# Shaping an antibody Fv against Q0ATU2

The target was the protein with UniProt accession Q0ATU2: MLDKKARIRTSREYRNVFEKGKRLSGRFLIIYYVENALDNNRFGFITNKKIGMAVIRNRIKRQLRAIVREYQGQVKNKHDIVLVARAGIGKSSFEGMEKDYIAIMKKAGLFARNANKID

The starting binder was an antibody Fv: VH: QVQLVQSGAEVKKPGASVKVSCKASGYTFTEYDINWVRQATGQGLEWMGWMNPDSGNTGYAQKFQGRVTMTRNTSISTAYMELSSLRSEDTAVYYCAKDLSYYETSYFDYWGQGTTVTVSS VL: QSVLTQPPSVSAAPGQKVTISCSGSSSNIGDNYVSWYQQLPGTAPKLLIYDNDKRPSGIPDRFSGSKSGTSATLGITGLQTGDEADYYCGTWDSSLSAEYVFGGGTKLTVL

Folding the sequences together gives this model.
Amino acid sequence: MLDKKARIRTSREYRNVFEKGKRLSGRFLIIYYVENALDNNRFGFITNKKIGMAVIRNRIKRQLRAIVREYQGQVKNKHDIVLVARAGIGKSSFEGMEKDYIAIMKKAGLFARNANKID
Amino acid sequence: QVQLVQSGAEVKKPGASVKVSCKASGYTFTEYDINWVRQATGQGLEWMGWMNPDSGNTGYAQKFQGRVTMTRNTSISTAYMELSSLRSEDTAVYYCAKDLSYYETSYFDYWGQGTTVTVSS
Amino acid sequence: QSVLTQPPSVSAAPGQKVTISCSGSSSNIGDNYVSWYQQLPGTAPKLLIYDNDKRPSGIPDRFSGSKSGTSATLGITGLQTGDEADYYCGTWDSSLSAEYVFGGGTKLTVL
């Protein structure tokens, strides 16, 4: 589970990322990211009720949080990062989401050097 | 600043339909869902469904599926809830509420004043 | 029968502290954020607590929320006669027929 200070919590914080941040699309995910003024990263997740049934949305949310937690120590600090689940994500596997996350984060330049798990 | 203003009280006979309006101001109407919640006299809150004003998509509580229709007119920032085949147990105050479903949480931060619907035989 | 269980009533004297419980399951309180709503007599509900423990602007800090496992708790300190109201917990239920659910409500009496 992500630490409390590593979470984007307020509407204002989410809006700042969407309005000021960069956007990259993957197969199952879109990320929005922006530098913050903290010593740490913060993560947000968008899996609203329109993606599908609540069971599917909750599974996806848990899987994305687990993926982020696994790689969070390899992410360059001082970023607010919002993961938005795309409509087709319900058909993905955990491994598919993980590969997509790694690919997007590499493309964004957000992984620190020598991130062993992503190789 | 954010305000949801609902249409006036209605008295209906069993078997009729009622359509309640909810006019939004003070925010961008299409960015947030409108939810409908009802409350019979002396009873608790009962969620009826949500409507996305941008797409027109809806999600209804199973109890009301087939009897409720939620719509909107974006040009006047107004949401509507229509309940058909009314029964005496549909007598309640009906509320519209603004939803933050764009984020991973869902809660109703602003509520209309309520519309009393009385179904009398 | 509410999906979320609240005591029907609680009471305490002015200046005292009260807690209101909300008991649910893994598919609602366990997996989802909890909100609390205050309904003063004859008025629409008002958002009191969101995201388990956050207060919207204008809600005093004597109102607090918490969540543990499948239960949530609203705390009110420094009770005032104006706090006399009905209080509802609410959250998303992630079961097959995904719906928003409210607790049955708790009537707070300030004696």
């Amino acid at each position: 589970m992500l630490d409390k200070k590593a979470r984007i919590r307020t509407s204002r914080e989410y809006r700042n990322v969407f309005e000021k941040g960069k956007r990259l699309s993957g197969r199952f995910l879109i990320i929005y990211y922006v530098e913050n003024a903290l010593d740490n990263n913060r993560f947000g997740f968008i899996t609203n009720k329109k993606i599908g049934m609540a069971v599917i949305r909750n599974r996806i949310k848990r899987q994305l949080r687990a993926i982020v937690r696994e790689y969070q120590g390899q992410v360059k600090n001082k970023h607010d990062i919002v993961l938005v689940a795309r409509a087709g994500i319900g058909k993905s596997s955990f491994e598919g989401m993980e590969k997509d996350y790694i690919a997007i984060m590499k493309k964004a330049g957000l992984f620190a050097r020598n991130a062993n798990k992503i190789d | 600043q954010v305000q949801l203003v609902q249409s006036g009280a209605e008295v209906k006979k069993p078997g009729a339909s009622v359509k309640v309006s909810c006019k939004a101001s003070g925010y961008t109407f299409t960015e947030y869902d409108i939810n409908w919640v009802r409350q019979a006299t002396g009873q608790g809150l009962e969620w009826m469904g949500w409507m996305n004003p941008d797409s027109g998509n809806t999600g209804y509580a199973q109890k009301f599926q087939g009897r409720v229709t939620m719509t909107r007119n974006t040009s006047i920032s107004t949401a509507y809830m229509e309940l058909s085949s009314l029964r005496s147990e549909d007598t309640a105050v009906y509320y519209c509420a603004k939803d933050l479903s764009y984020y991973e949480t869902s809660y109703f931060d602003y509520w209309g004043q309520g519309t009393t619907v009385t179904v009398s035989s | 029968q509410s999906v979320l269980t609240q005591p029907p009533s609680v009471s305490a004297a002015p200046g005292q502290k009260v807690t209101i419980s909300c008991s649910g399951s893994s598919s609602n309180i366990g997996d989802n954020y909890v909100s609390w709503y205050q309904q003063l007599p004859g008025t629409a509900p008002k958002l009191l607590i969101y995201d388990n423990d956050k207060r919207p602007s204008g809600i005093p800090d004597r109102f607090s929320g918490s969540k543990s496992g499948t239960s949530a708790t609203l705390g009110i300190t420094g009770l005032q006669t104006g706090d006399e109201a009905d209080y509802y917990c609410g959250t998303w239920d992630s079961s097959l027929s995904a719906e928003y659910v409210f607790g049955g409500g708790t009537k707070l009496t300030v004696l």

The site covered strands bearing R23, S25, I30, Y32 and V84, loops around R27 and R86, and helices carrying R15, E19, K49, K50 and R57. Numbering is sequential along each chain, and residues without a heavy-chain or light-chain label belong to the target. Every structure and binding outcome described here was predicted by computer, not measured.

## Heavy-chain loops around S25 and R27

The first design made two heavy-chain swaps, E to G at position 31 and D to Y at position 54. The modelled interface remained as poor as at the start. Neither Fv could be placed reliably on the target, so there were no contacts to interpret, and the starting sequence stayed as the baseline.

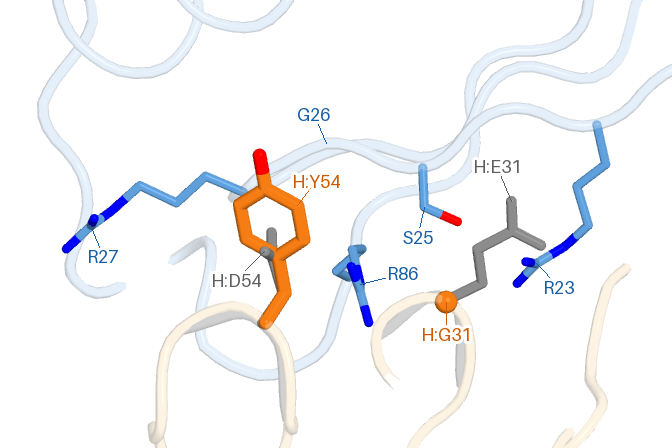
Heavy-chain E to G at 31 and D to Y at 54 near R23, S25 and R27, with the old binder laid onto the new pose, old side chains gray, new ones orange and target residues blue. These views use one predicted model apiece and draw its polar contacts as dashes; the description keeps to bonds found in a majority of the models.

The second design combined heavy-chain E to G at position 31, D to W at 54, N to Y at 57 and K to R at 98. The modelled interface improved greatly, and this became the baseline. In CDR-H1, heavy-chain G31 made backbone hydrogen bonds to R23 and S25. In CDR-H2, the tryptophan lay against G26 and R27, and the tyrosine against F28, G88 and K91. The CDR-H3 arginine found no lasting partner. Flat rings suit exposed glycines and the aliphatic stems of basic side chains, which may have helped seat the Fv, although no swap was tested alone.

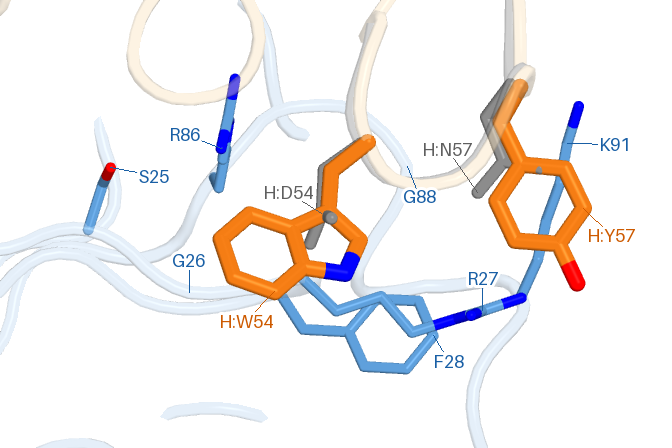
Heavy-chain D to W at 54 and N to Y at 57 beside G26, R27, F28, G88 and K91, with the old binder laid onto the new pose.

Next came heavy-chain W to Y at position 54 and L to Y at 100, with light-chain D to T at 31. Together they were predicted to be harmless, but offered no gain and were dropped. The smaller ring still covered G26 and R27, while heavy-chain position 100 only grazed R23 and Y32 with either residue. The threonine kept a backbone hydrogen bond to K49 and replaced the salt bridge with another hydrogen bond.

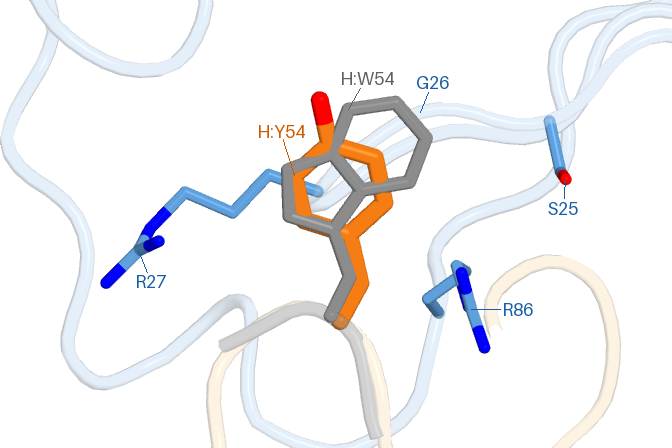
Heavy-chain W to Y at 54 beside G26 and R27.

Heavy-chain G to S at position 31, W to Y at 54 and Y to D at 57 were then tried together. The modelled interface deteriorated sharply, and the baseline stood. The serine and tyrosine preserved their predecessors' contacts, but the aspartate reached only G88, losing F28 and K91. That lost packing may have mattered in this background, though the design did not isolate it.

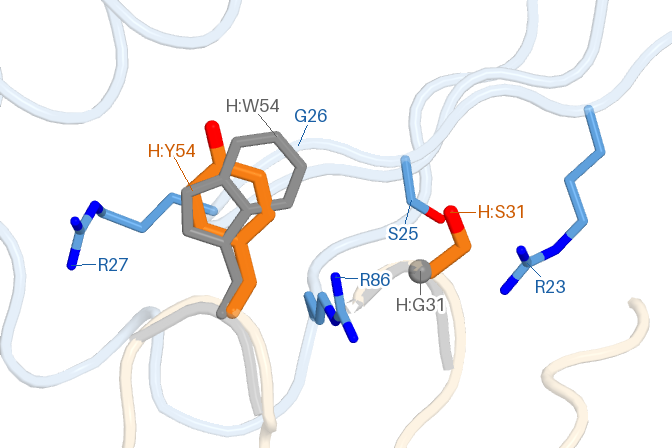
Heavy-chain G to S at 31 and W to Y at 54 near R23, S25, G26 and R27.

## CDR-H3, CDR-H2 and the target's strands

The next design joined heavy-chain W to Y at position 54, Y to D at 57, L to Y at 100 and S to D at 101 with light-chain K to R at 54. The set was predicted to be slightly helpful, and all five swaps entered the baseline.

Heavy-chain D101 retained the serine's backbone hydrogen bond to Y32, settled against I30 and V84, and formed a salt bridge with K50. Light-chain R54 paired with E19, though it stayed near the like charge of R15. Heavy-chain Y54 still covered G26 and R27, and heavy-chain Y100 merely brushed Y32. Nearby, heavy-chain T105 gained a backbone hydrogen bond to N48 as heavy-chain S106 lost its bond to K50. Heavy-chain D57 again gave up F28 and K91, so either the new contacts compensated or that loss had not driven the previous decline.

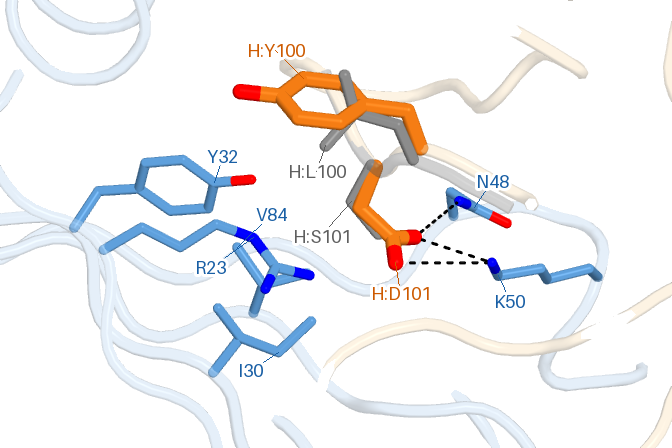
Heavy-chain L to Y at 100 and S to D at 101 among I30, Y32, K50 and V84.

Swapping heavy-chain S to A at position 55 and D to E at 57 left the modelled interface essentially unchanged, and neither was kept. Alanine rested on R27 as serine had. The longer acid exchanged contact with G88 for a salt bridge to R27, apparently an even trade.

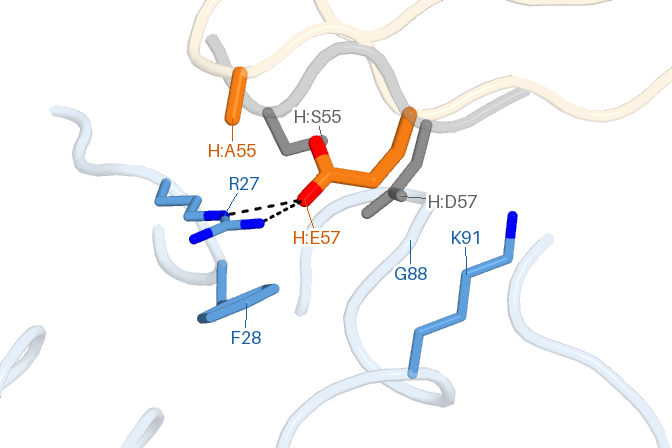
Heavy-chain S to A at 55 and D to E at 57 near R27 and G88.

## The K49 patch and CDR-H1

Heavy-chain S to A at position 55 was then combined with light-chain D to N at 53 and S to D at 94. The predicted effect was neutral, so the baseline stayed. The alanine still touched R27, and light-chain position 53 had no stable contact before or after. In CDR-L3, the aspartate added salt bridges to K49 and R57. Around it, light-chain S27 and W92 picked up K49, while light-chain D31 lost its backbone bond to that lysine. Heavy-chain D57 also shifted from G88 to R27. The extra charge pairs brought no evident net benefit.

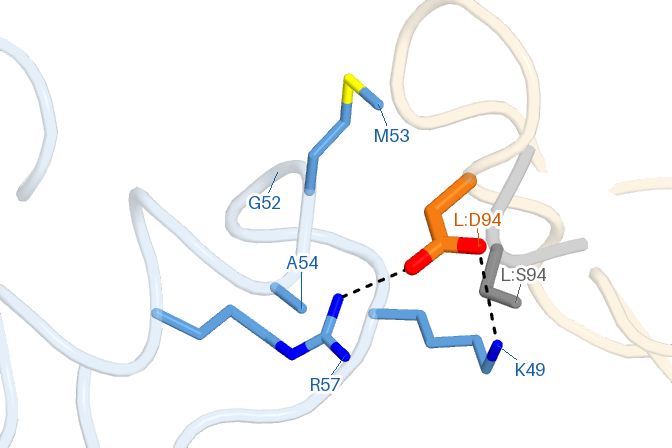
Light-chain S to D at 94 with K49, M53 and R57.

On its own, light-chain L to P at position 96 was predicted to be harmless, and it was not adopted. Leucine had only skimmed M53 and proline made no steady contact, so there was probably little to lose.

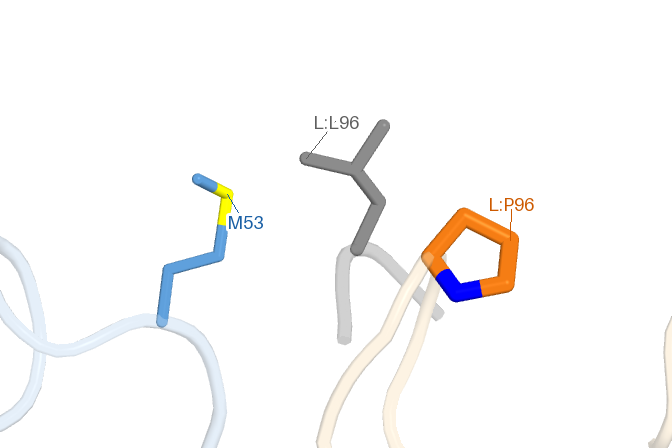
Light-chain L to P at 96 near M53.

In CDR-H1, heavy-chain T to Y at position 30 and G to T at 31 made no appreciable difference to the modelled interface and were set aside. The backbone hydrogen bonds to R86 and R23 survived, and the new threonine added packing and a backbone bond at S25. Elsewhere, light-chain D31 lost its K49 salt bridge and heavy-chain S106 regained K50. This stretch of CDR-H1 seemed to work mainly through backbone bonds, which would explain its tolerance.

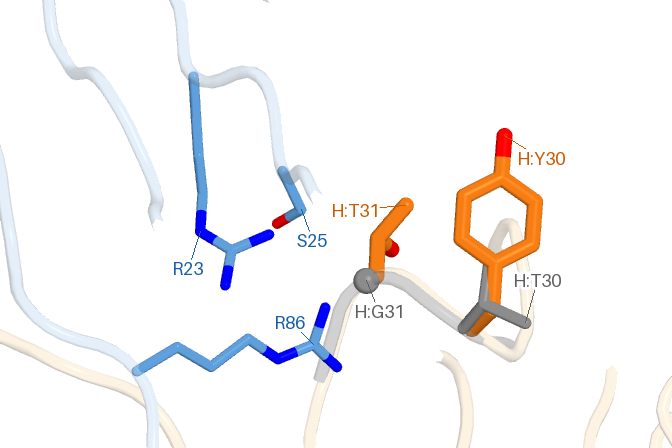
Heavy-chain T to Y at 30 and G to T at 31 beside R23, S25 and R86.

Another design carried heavy-chain S to A at position 55 with light-chain N to T at 32 and S to D at 94. The modelled interface held level, leaving the baseline in place. Alanine and threonine preserved the packing against R27 and K49, respectively, while the aspartate bridged K49 and R57 and touched M53. Heavy-chain D33 and D57 also gained salt bridges, but light-chain D31 again lost its backbone bond to K49.

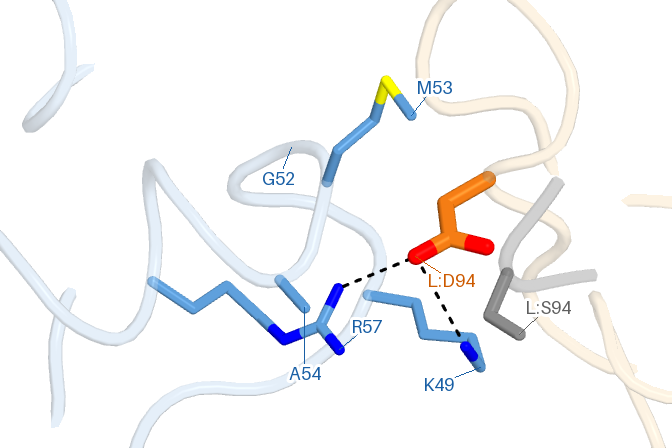
Light-chain S to D at 94 among K49, G52, M53 and R57.

Three light-chain swaps followed: N to T at position 32, S to D at 94 and L to P at 96. The modelled interface improved slightly, making this the baseline. Threonine stayed against K49, aspartate paired with K49 and R57, and proline lightly touched M53. Heavy-chain G31 recovered its backbone bond to S25, while light-chain D31 lost its own to K49. Each swap had already appeared in a neutral design, so the small gain may have depended on the combination. The contacts did not show why.

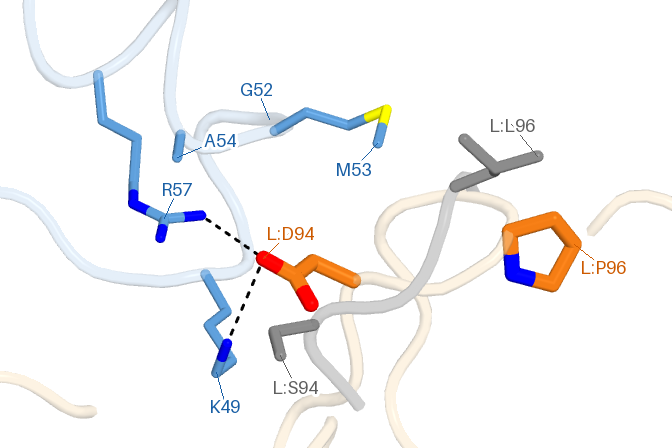
Light-chain S to D at 94 and L to P at 96 near K49, M53 and R57.

A single CDR-L1 swap, light-chain T to E at position 32, was predicted to be harmful and was discarded. Glutamate kept the packing and added a salt bridge to K49, and the light chain gained other contacts with K49 and E19. Across the interface, however, heavy-chain W50 lost G88, heavy-chain N52 lost its packing against R86, and heavy-chain T58 lost its backbone bond to K91. With light-chain D31 and D94 already engaging K49, a third acid may have shifted the Fv at the expense of CDR-H2.

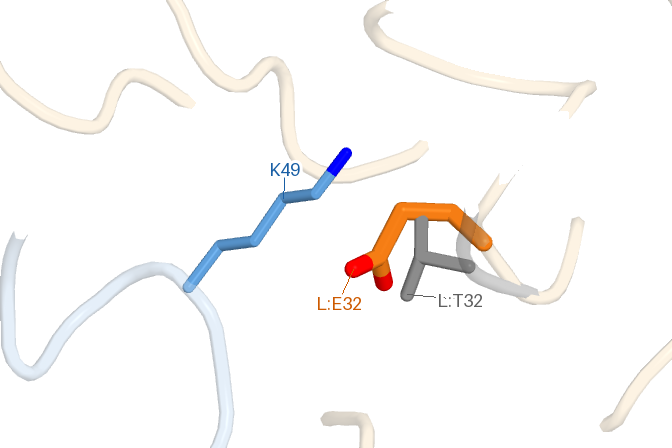
Light-chain T to E at 32 beside K49.

## The light-chain rim and the A87 loop

Light-chain D to N at position 53, S to N at 97 and E to W at 99 were predicted to be harmless as a group, and the baseline was retained. None of these positions held a steady target contact with either residue, which probably explains why even a tryptophan mattered so little.

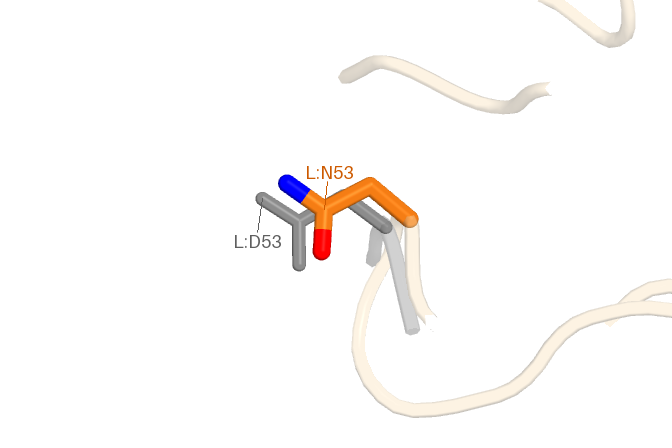
Light-chain D to N at 53, with no target residue close enough to draw.

With heavy-chain W to M at position 50, the modelled interface neither improved nor deteriorated, and tryptophan stayed. Its ring had covered A87 and G88, whereas methionine touched K50 and A87. Heavy-chain N52 rearranged against R86 and A87, light-chain W92 reached K49, and backbone bonds to S25 and K91 disappeared. A flexible hydrophobic side chain seemed an adequate substitute.

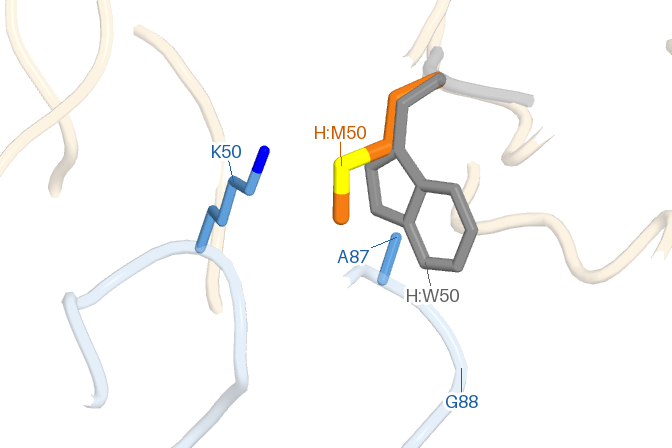
Heavy-chain W to M at 50 with K50, A87 and G88.

## The whole interface

The best design came from the light-chain swaps at positions 32, 94 and 96, added to heavy-chain G31, Y54, D57, R98, Y100 and D101 and light-chain R54. Its interface was confidently modelled and greatly improved over the start.

Its sequence was: VH: QVQLVQSGAEVKKPGASVKVSCKASGYTFTGYDINWVRQATGQGLEWMGWMNPYSGDTGYAQKFQGRVTMTRNTSISTAYMELSSLRSEDTAVYYCARDYDYYETSYFDYWGQGTTVTVSS VL: QSVLTQPPSVSAAPGQKVTISCSGSSSNIGDTYVSWYQQLPGTAPKLLIYDNDRRPSGIPDRFSGSKSGTSATLGITGLQTGDEADYYCGTWDDSPSAEYVFGGGTKLTVL

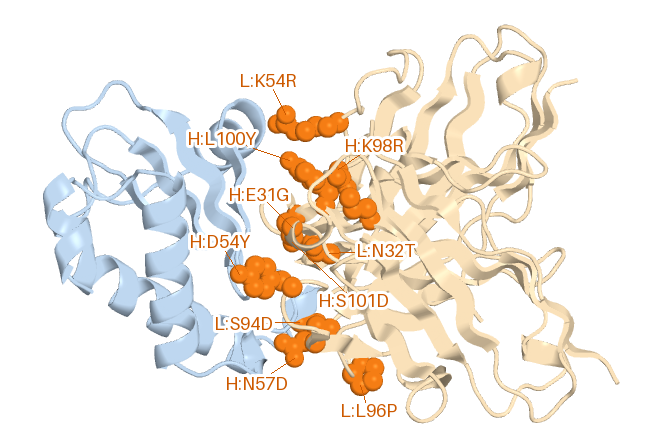
The whole final complex, with the target pale blue, the binder pale orange and side chains that differ from the start as orange spheres.

The predictions favored a binder that met this basic surface with well-spread acids. Heavy-chain D33 paired with R86, heavy-chain D99 and D101 with K50, light-chain D51 with R15, light-chain D31 with K49, and light-chain D94 with K49 and R57. Aromatic residues supplied much of the packing. Either W or Y suited heavy-chain position 54 over G26 and R27, while heavy-chain Y102 and Y103, which were never varied, covered the helix around R15. Heavy-chain position 50 accepted W or M, and CDR-H1 tolerated larger side chains while keeping its backbone bonds.

At light-chain position 32, the predictions favored a small, neutral polar residue and argued against crowding another acid onto K49. They also warned against combining heavy-chain S31, Y54 and D57 without other changes, and gave little reason to alter light-chain rim positions that did not reach the target. An added salt bridge was no guarantee of predicted gain, particularly when CDR-H2 lost its hold on the stretch from R86 to K91.